# A minibinder against a bacterial TIGR04076 family protein

The starting design was a 71-residue minibinder that rested its second and third helices, and the loop between them, against a bacterial TIGR04076 family protein. All structures and binding changes described here were predicted by computation, not observed.

Target: MAGGGNVSDLVKITVLKKMVMDDIVETYAEKPIPVCNKFEEGAVFITDGRKVPEGFCTWAWADIFKDIIFVRNHMECIGTKGKKTQVASCTDGFRPVVFLIEPYEG

Starting design: NKSDDKLIESLRRRFQRVAEKYEDSEKHRFRYLVADHALDAIILRFRAAKTRNPKALENAVEDLIDYVPAN

Computed backbone of the complex, before any changes:
Amino acid sequence: MAGGGNVSDLVKITVLKKMVMDDIVETYAEKPIPVCNKFEEGAVFITDGRKVPEGFCTWAWADIFKDIIFVRNHMECIGTKGKKTQVASCTDGFRPVVFLIEPYEG
Amino acid sequence: NKSDDKLIESLRRRFQRVAEKYEDSEKHRFRYLVADHALDAIILRFRAAKTRNPKALENAVEDLIDYVPAN
Repeated sequence: MAGGGNVSDLVKITVLKKMVMDDIVETYAEKPIPVCNKFEEGAVFITDGRKVPEGFCTWAWADIFKDIIFVRNHMECIGTKGKKTQVASCTDGFRPVVFLIEPYEG
Repeated sequence: NKSDDKLIESLRRRFQRVAEKYEDSEKHRFRYLVADHALDAIILRFRAAKTRNPKALENAVEDLIDYVPAN
């Protein structure tokens, strides 16, 4: 183990924000679309990246899997303060959910 | 640079040797598609990083190789 303390394979995923793109929904959606109902803001998932956690949307999992691998392997994250965490979203163009992905120290 | 290109080519080949067995597998297709997409993303992230870390890249590719055939 290098660095300070236990090098964990675990990753913490926090639901930061649920959004709806009101103007895009109004213009292009077949019917009204509410914010995503698969997550609650502030919800936390601890994962080793090998299985979709209970209650985690598989669509979102597929979208952020690469970011989980980045963080799990301590690859340099881009655009975040300190470069150890990743901010990522699912690809729902109408109602994206934004996640914080960071190393979990237990 | 040429050293990074050779490393990347080697890692892509290692992933493909394992993953191609599962490309049409009903059981593992989702895992293959997700890992295949992630391979390109981790290579791009490695190239974009200010700090070069080929060991992290190697470890990330090993994670993908292990991910595809898992149950």

Along binder helix 2, Phe30, Val34, Ala38 and Ile42 covered a helical stretch of the target that included Trp61, Phe65, Ile69 and Phe70. The loop's backbone hydrogen-bonded to target Glu76. From helix 3, Leu64 and Tyr67 met target Phe65, while binder Asp63 formed a salt bridge with target Arg72.

## Helix 2 and the adjoining loop

Round 1 put leucine in place of Arg45, proline in place of Lys50, lysine in place of Thr51 and glycine in place of Ala56. Carrying these, the binder formed a weaker predicted interaction than the start, which remained the current lead. Leu45 kept target Phe70 but lost Ile78 and the hydrogen bond to Gln86. Pro50, lacking a backbone NH, no longer hydrogen-bonded to target Glu76. No single change could be blamed.

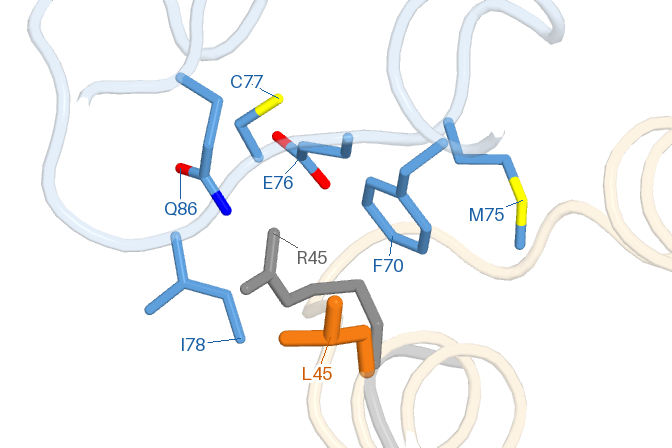
Leucine in place of Arg45 near target Phe70, Ile78 and Gln86, with the old side chain gray, the new orange and target residues blue. Dashes in these pictures mark polar contacts in a single prediction; a bond that most other predictions lack is treated as absent in the text.

In round 2, with alanine in place of Arg31, predicted association was on par with the current lead, and the change was not kept. The helix 2 arginine's hydrogen bond to the backbone of target Arg50 disappeared, but binder Asn71 picked one up, perhaps compensating.

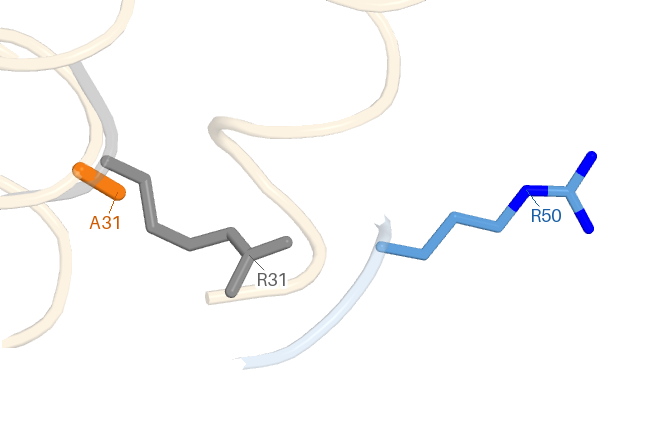
Alanine in place of Arg31, with target Arg50.

Round 3 tried lysine in place of Arg45. All told, the variant was predicted to bind no differently, and arginine stayed. Lysine held target Phe70, exchanged Ile78 for Met75 and lost the Gln86 hydrogen bond, suggesting that bond was dispensable.

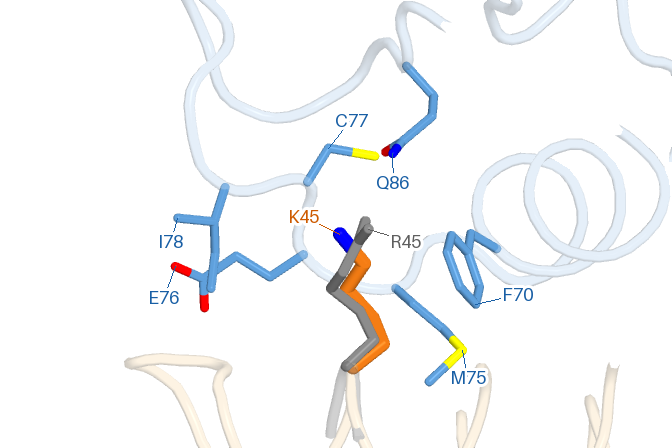
Lysine in place of Arg45, with target Phe70, Met75, Ile78 and Gln86.

Round 4 put arginine in place of His37. Versus the current lead, it bound better in the model and was carried forward. Histidine had only grazed target Lys66 from helix 2, and arginine made no lasting contact, so the contacts did not explain the gain.

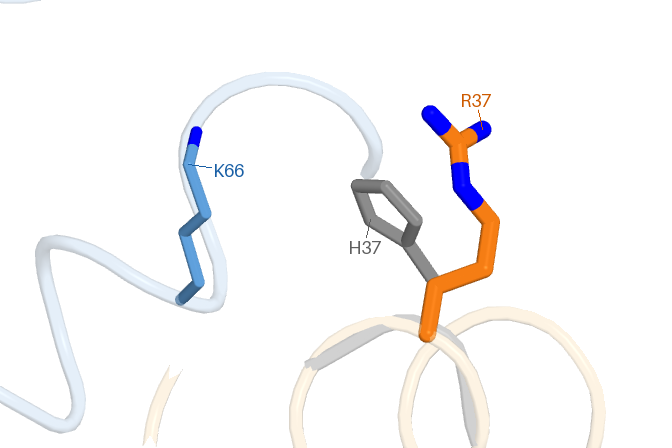
Arginine in place of His37, with target Lys66.

Round 5 combined tryptophan in place of Lys50 with glutamine in place of Asn59. The computed call was far worse, and both were dropped. In the loop, Trp50 kept the backbone hydrogen bond to target Glu76, packed against it and removed a like-charge pairing with target Lys83. Position 59 still just brushed target Asn73. Nothing in these contacts accounted for so large a loss.

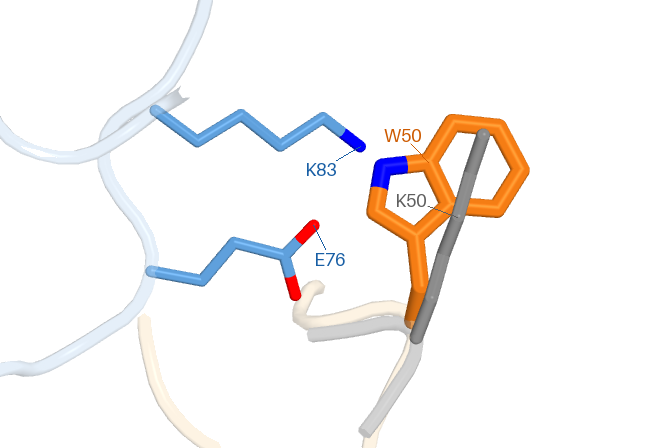
Tryptophan in place of Lys50, with target Glu76 and Lys83.

In round 6, the variant with valine in place of Ile42 behaved in the model as an equivalent binder and was not adopted. The shorter side chain retained target Phe70 and Met75 but released Ile69, which binder Leu64 now covered. A smaller hydrophobic residue apparently sufficed.

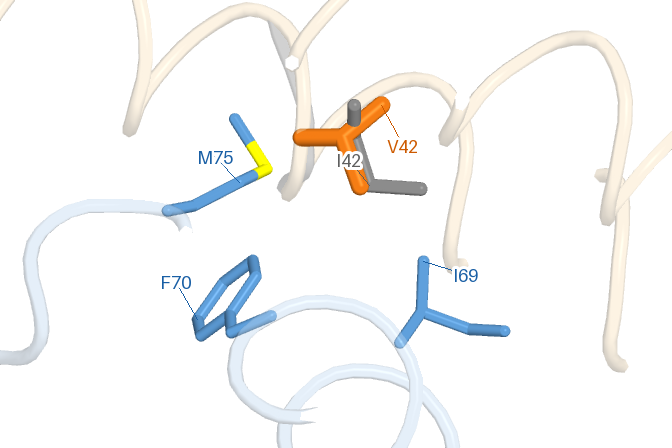
Valine in place of Ile42, with target Ile69, Phe70 and Met75.

## The helix 3 face

Round 7 put alanine in place of Lys55, glycine in place of Ala60, aspartate in place of Leu64 and arginine in place of Tyr67. The predicted interaction was far weaker than that of the current lead, which stood. The variant could not be placed reliably on the target. Leu64 and Tyr67 had covered target Phe65, so charges there plausibly spoiled a hydrophobic patch, and glycine may have loosened the helix. These effects could not be separated.

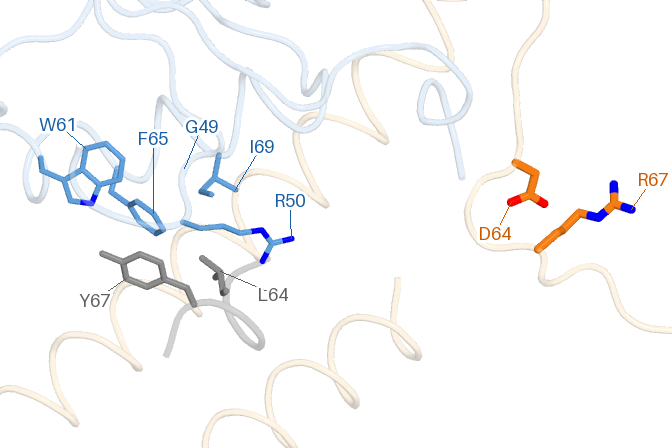
Arginine in place of Tyr67 and aspartate in place of Leu64, overlaid on the earlier pose beside target Arg50, Trp61 and Phe65.

Round 8 paired threonine in place of Asn59 with serine in place of Ala60. Predicted association was disfavored relative to the current lead, and neither was kept. Both new residues hydrogen-bonded to target Asn73, serine through its backbone, where the old ones had only touched it. Surface hydrogen bonds compete with water, and these may not have repaid a less stable helix.

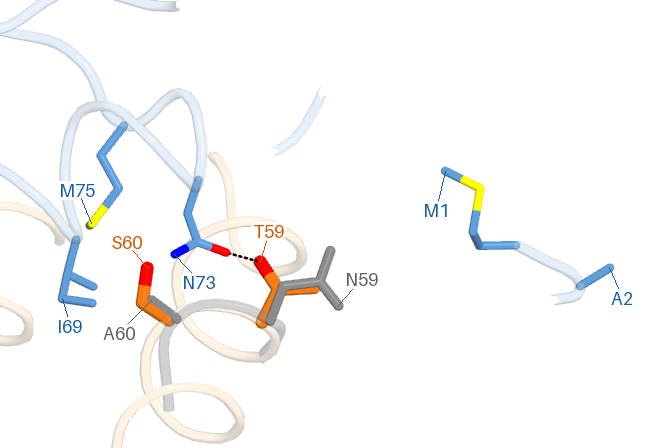
Serine in place of Ala60 and threonine in place of Asn59, with target Ile69, Asn73 and Met75.

Round 9 tried phenylalanine in place of Tyr67. Overall, the variant was predicted to bind more weakly, so tyrosine stayed. The ring still lay against target Arg50 and Phe65, but the hydrogen bond to Trp61 was gone, pointing to a useful role for the hydroxyl.

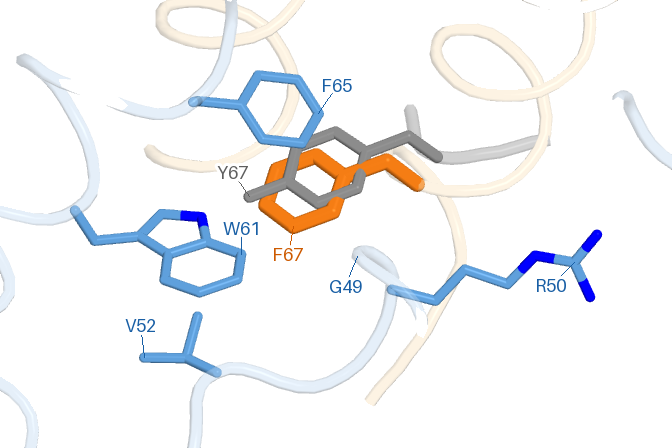
Phenylalanine in place of Tyr67, with target Arg50, Trp61 and Phe65.

## The ends of helix 2 and the loop

Round 10 put methionine in place of Phe46. Versus the current lead, it bound worse in the model and was discarded. Both side chains merely skimmed target Met75, while the distant binder Phe30 lost contact with target Trp61. The ring at 46 may have helped position the helix, though local contacts offered no explanation.

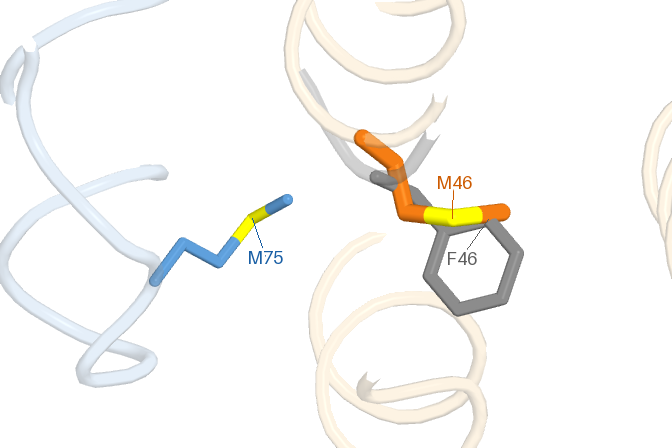
Methionine in place of Phe46, with target Met75.

Round 11 introduced tryptophan in place of Phe30. The computed call was better, making this the current lead. Phenylalanine had rested on target Trp61 and Ala62, whereas tryptophan kept Trp61, left Ala62 and reached Val52 and Thr58. The larger ring probably covered this patch more fully.

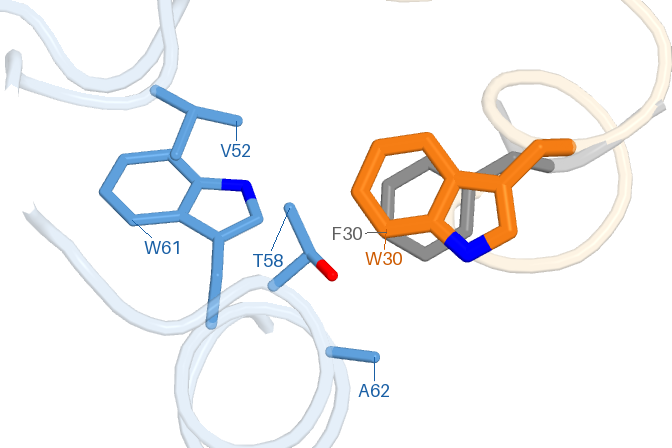
Tryptophan in place of Phe30, with target Val52, Thr58, Trp61 and Ala62.

Round 12 put serine in place of Ala49 and proline in place of Lys50. The variant behaved in the model as an improved binder, and both were kept. These loop positions now only grazed target Glu76, giving up packing and a backbone hydrogen bond, while binder Arg45 regained its bond to target Gln86. Proline may have stiffened the loop, but it had also appeared in the weaker round 1 variant, and neither change was tested alone.

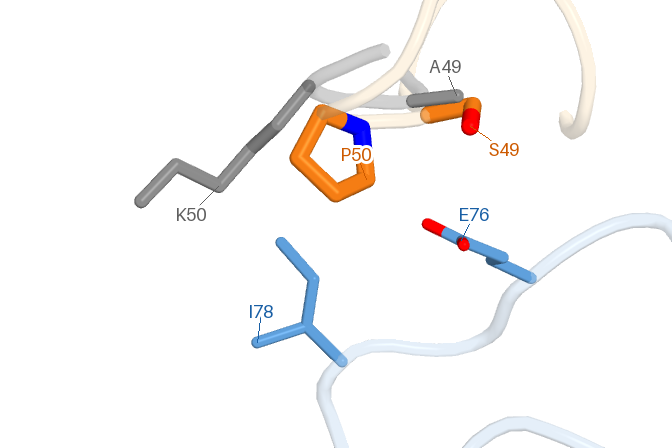
Proline in place of Lys50 and serine in place of Ala49, with target Glu76 and Ile78.

## Around target Lys66, Phe70 and Asn73

Round 13 combined lysine in place of His28, glycine in place of Ala41, leucine in place of Arg45 and glycine in place of Ala56. Carrying these, the binder formed a stronger predicted interaction and became the current lead. Gly41 eased off target Lys66, which binder Leu45 and Ile42 now contacted. Leu45 kept target Phe70 but lost Met75 and Gln86, while positions 28 and 56 still made little or no contact. Helix 2 may have settled differently against the target, but the gain belonged to the whole set.

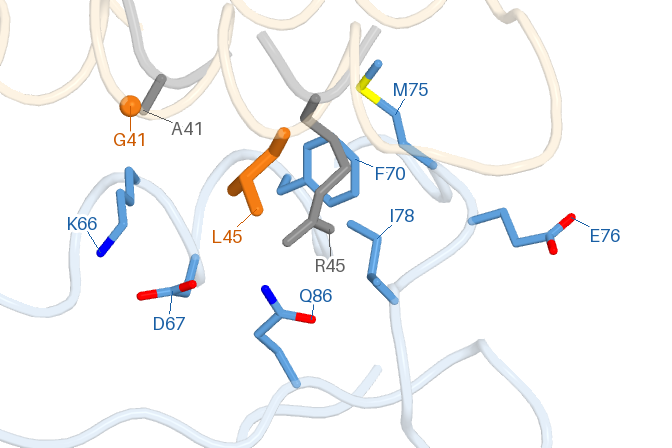
Leucine in place of Arg45 and glycine in place of Ala41, with target Lys66, Phe70, Met75 and Gln86.

Round 14 paired tyrosine in place of Asn53 with glycine in place of Ala60. Predicted association was strongly disfavored, and the current lead stood. No dependable pose emerged. Asn53 had lightly touched target His74 and Met75, and Ala60 had brushed target Ile69 and Asn73. A crowded loop or a more flexible helix 3 could have been responsible.

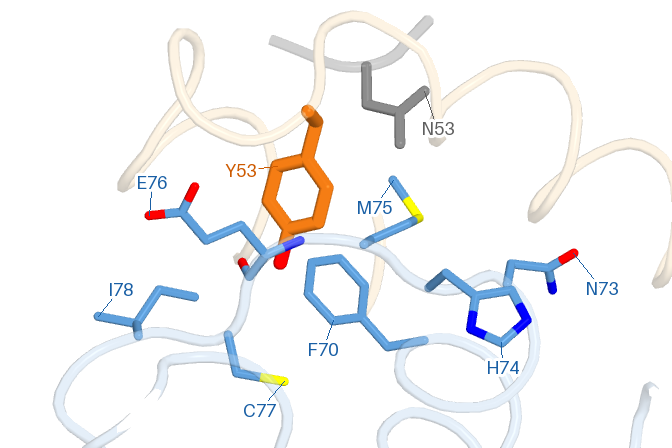
Tyrosine in place of Asn53, overlaid on the earlier pose beside target His74 and Met75.

Round 15 tried glutamine in place of Ile42. All told, the variant was predicted to bind far more weakly, and isoleucine stayed. Isoleucine had packed against target Lys66 and Ile69. Glutamine touched target Ile69 and Phe70 and hydrogen-bonded to the Lys66 backbone, but binder Arg37 and Phe46 lost packing. Burying a polar amide probably cost more than the bond returned, consistent with the earlier tolerance of valine.

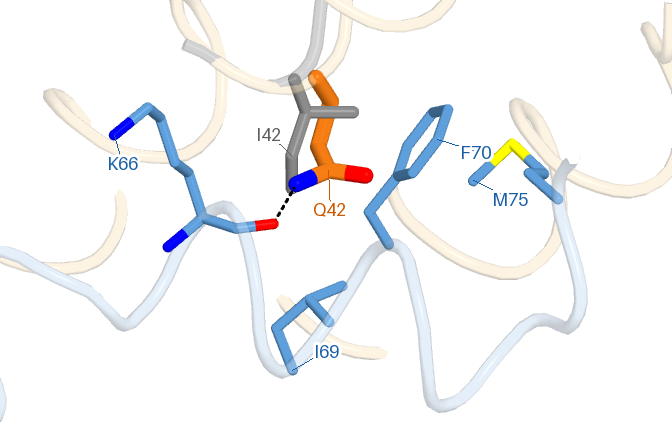
Glutamine in place of Ile42, with target Lys66, Ile69 and Phe70.

Round 16 put lysine in place of Leu45. Versus the current lead, it bound about equally well in the model, so leucine remained. Lysine preserved the packing against target Lys66 and Phe70 and added a salt bridge to Asp67 and a hydrogen bond to Gln86. The cost of shedding water may have offset those additions.

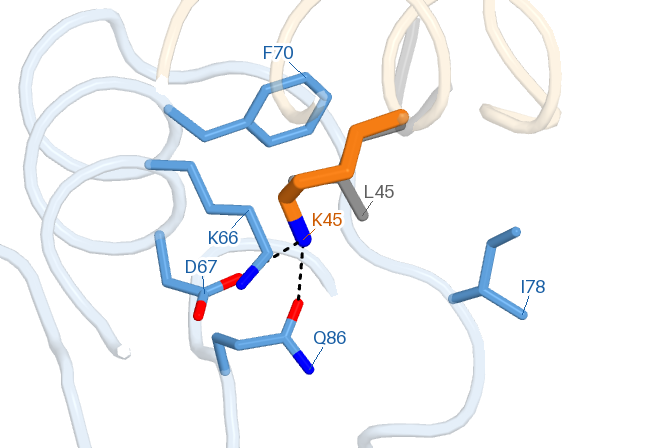
Lysine in place of Leu45, with target Lys66, Asp67, Phe70 and Gln86.

## The whole interface

The best design came from round 13 and was predicted to bind far better than the start. It had acquired Lys28, Trp30, Arg37, Gly41, Leu45, Ser49, Pro50 and Gly56.

Final design: NKSDDKLIESLRRRFQRVAEKYEDSEKKRWRYLVADRALDGIILLFRASPTRNPKGLENAVEDLIDYVPAN

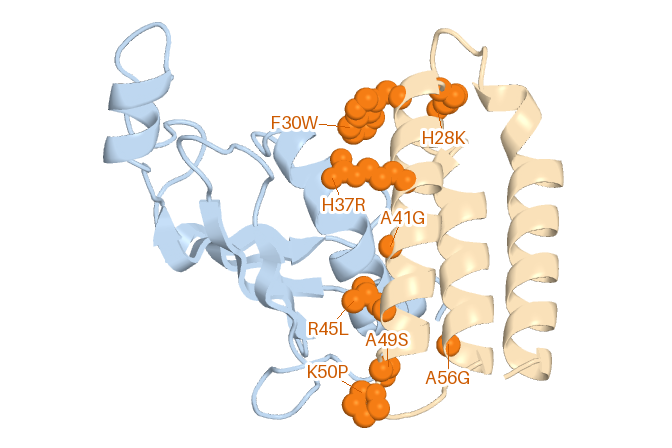
The final complex, with the target pale blue, the binder pale orange and side chains differing from the start as orange spheres.

The predictions favored a hydrophobic face across the target's Trp61 to Phe70 stretch: tryptophan at binder position 30 and a branched nonpolar residue at 42, alongside Val34, Ala38 and Leu64 around target Phe65. They preferred tyrosine to phenylalanine at 67 and phenylalanine to methionine at 46. Position 45 accepted leucine, lysine or arginine, each of which reached target Phe70.

Polar contacts lined the edges. In the final model, binder Arg37, Asp63 and Asp66 formed salt bridges with target Asp63, Arg72 and Arg50, respectively, and the loop's Ser49, Pro50 and Thr51 held target Glu76.

The predictions argued against glutamine at binder position 42. On the less certain evidence of combined changes, they also disfavored charges at 64 and 67, bulky aromatics at 50 and 53, and replacing Ala60. Extra hydrogen bonds alone did not reliably improve predicted binding.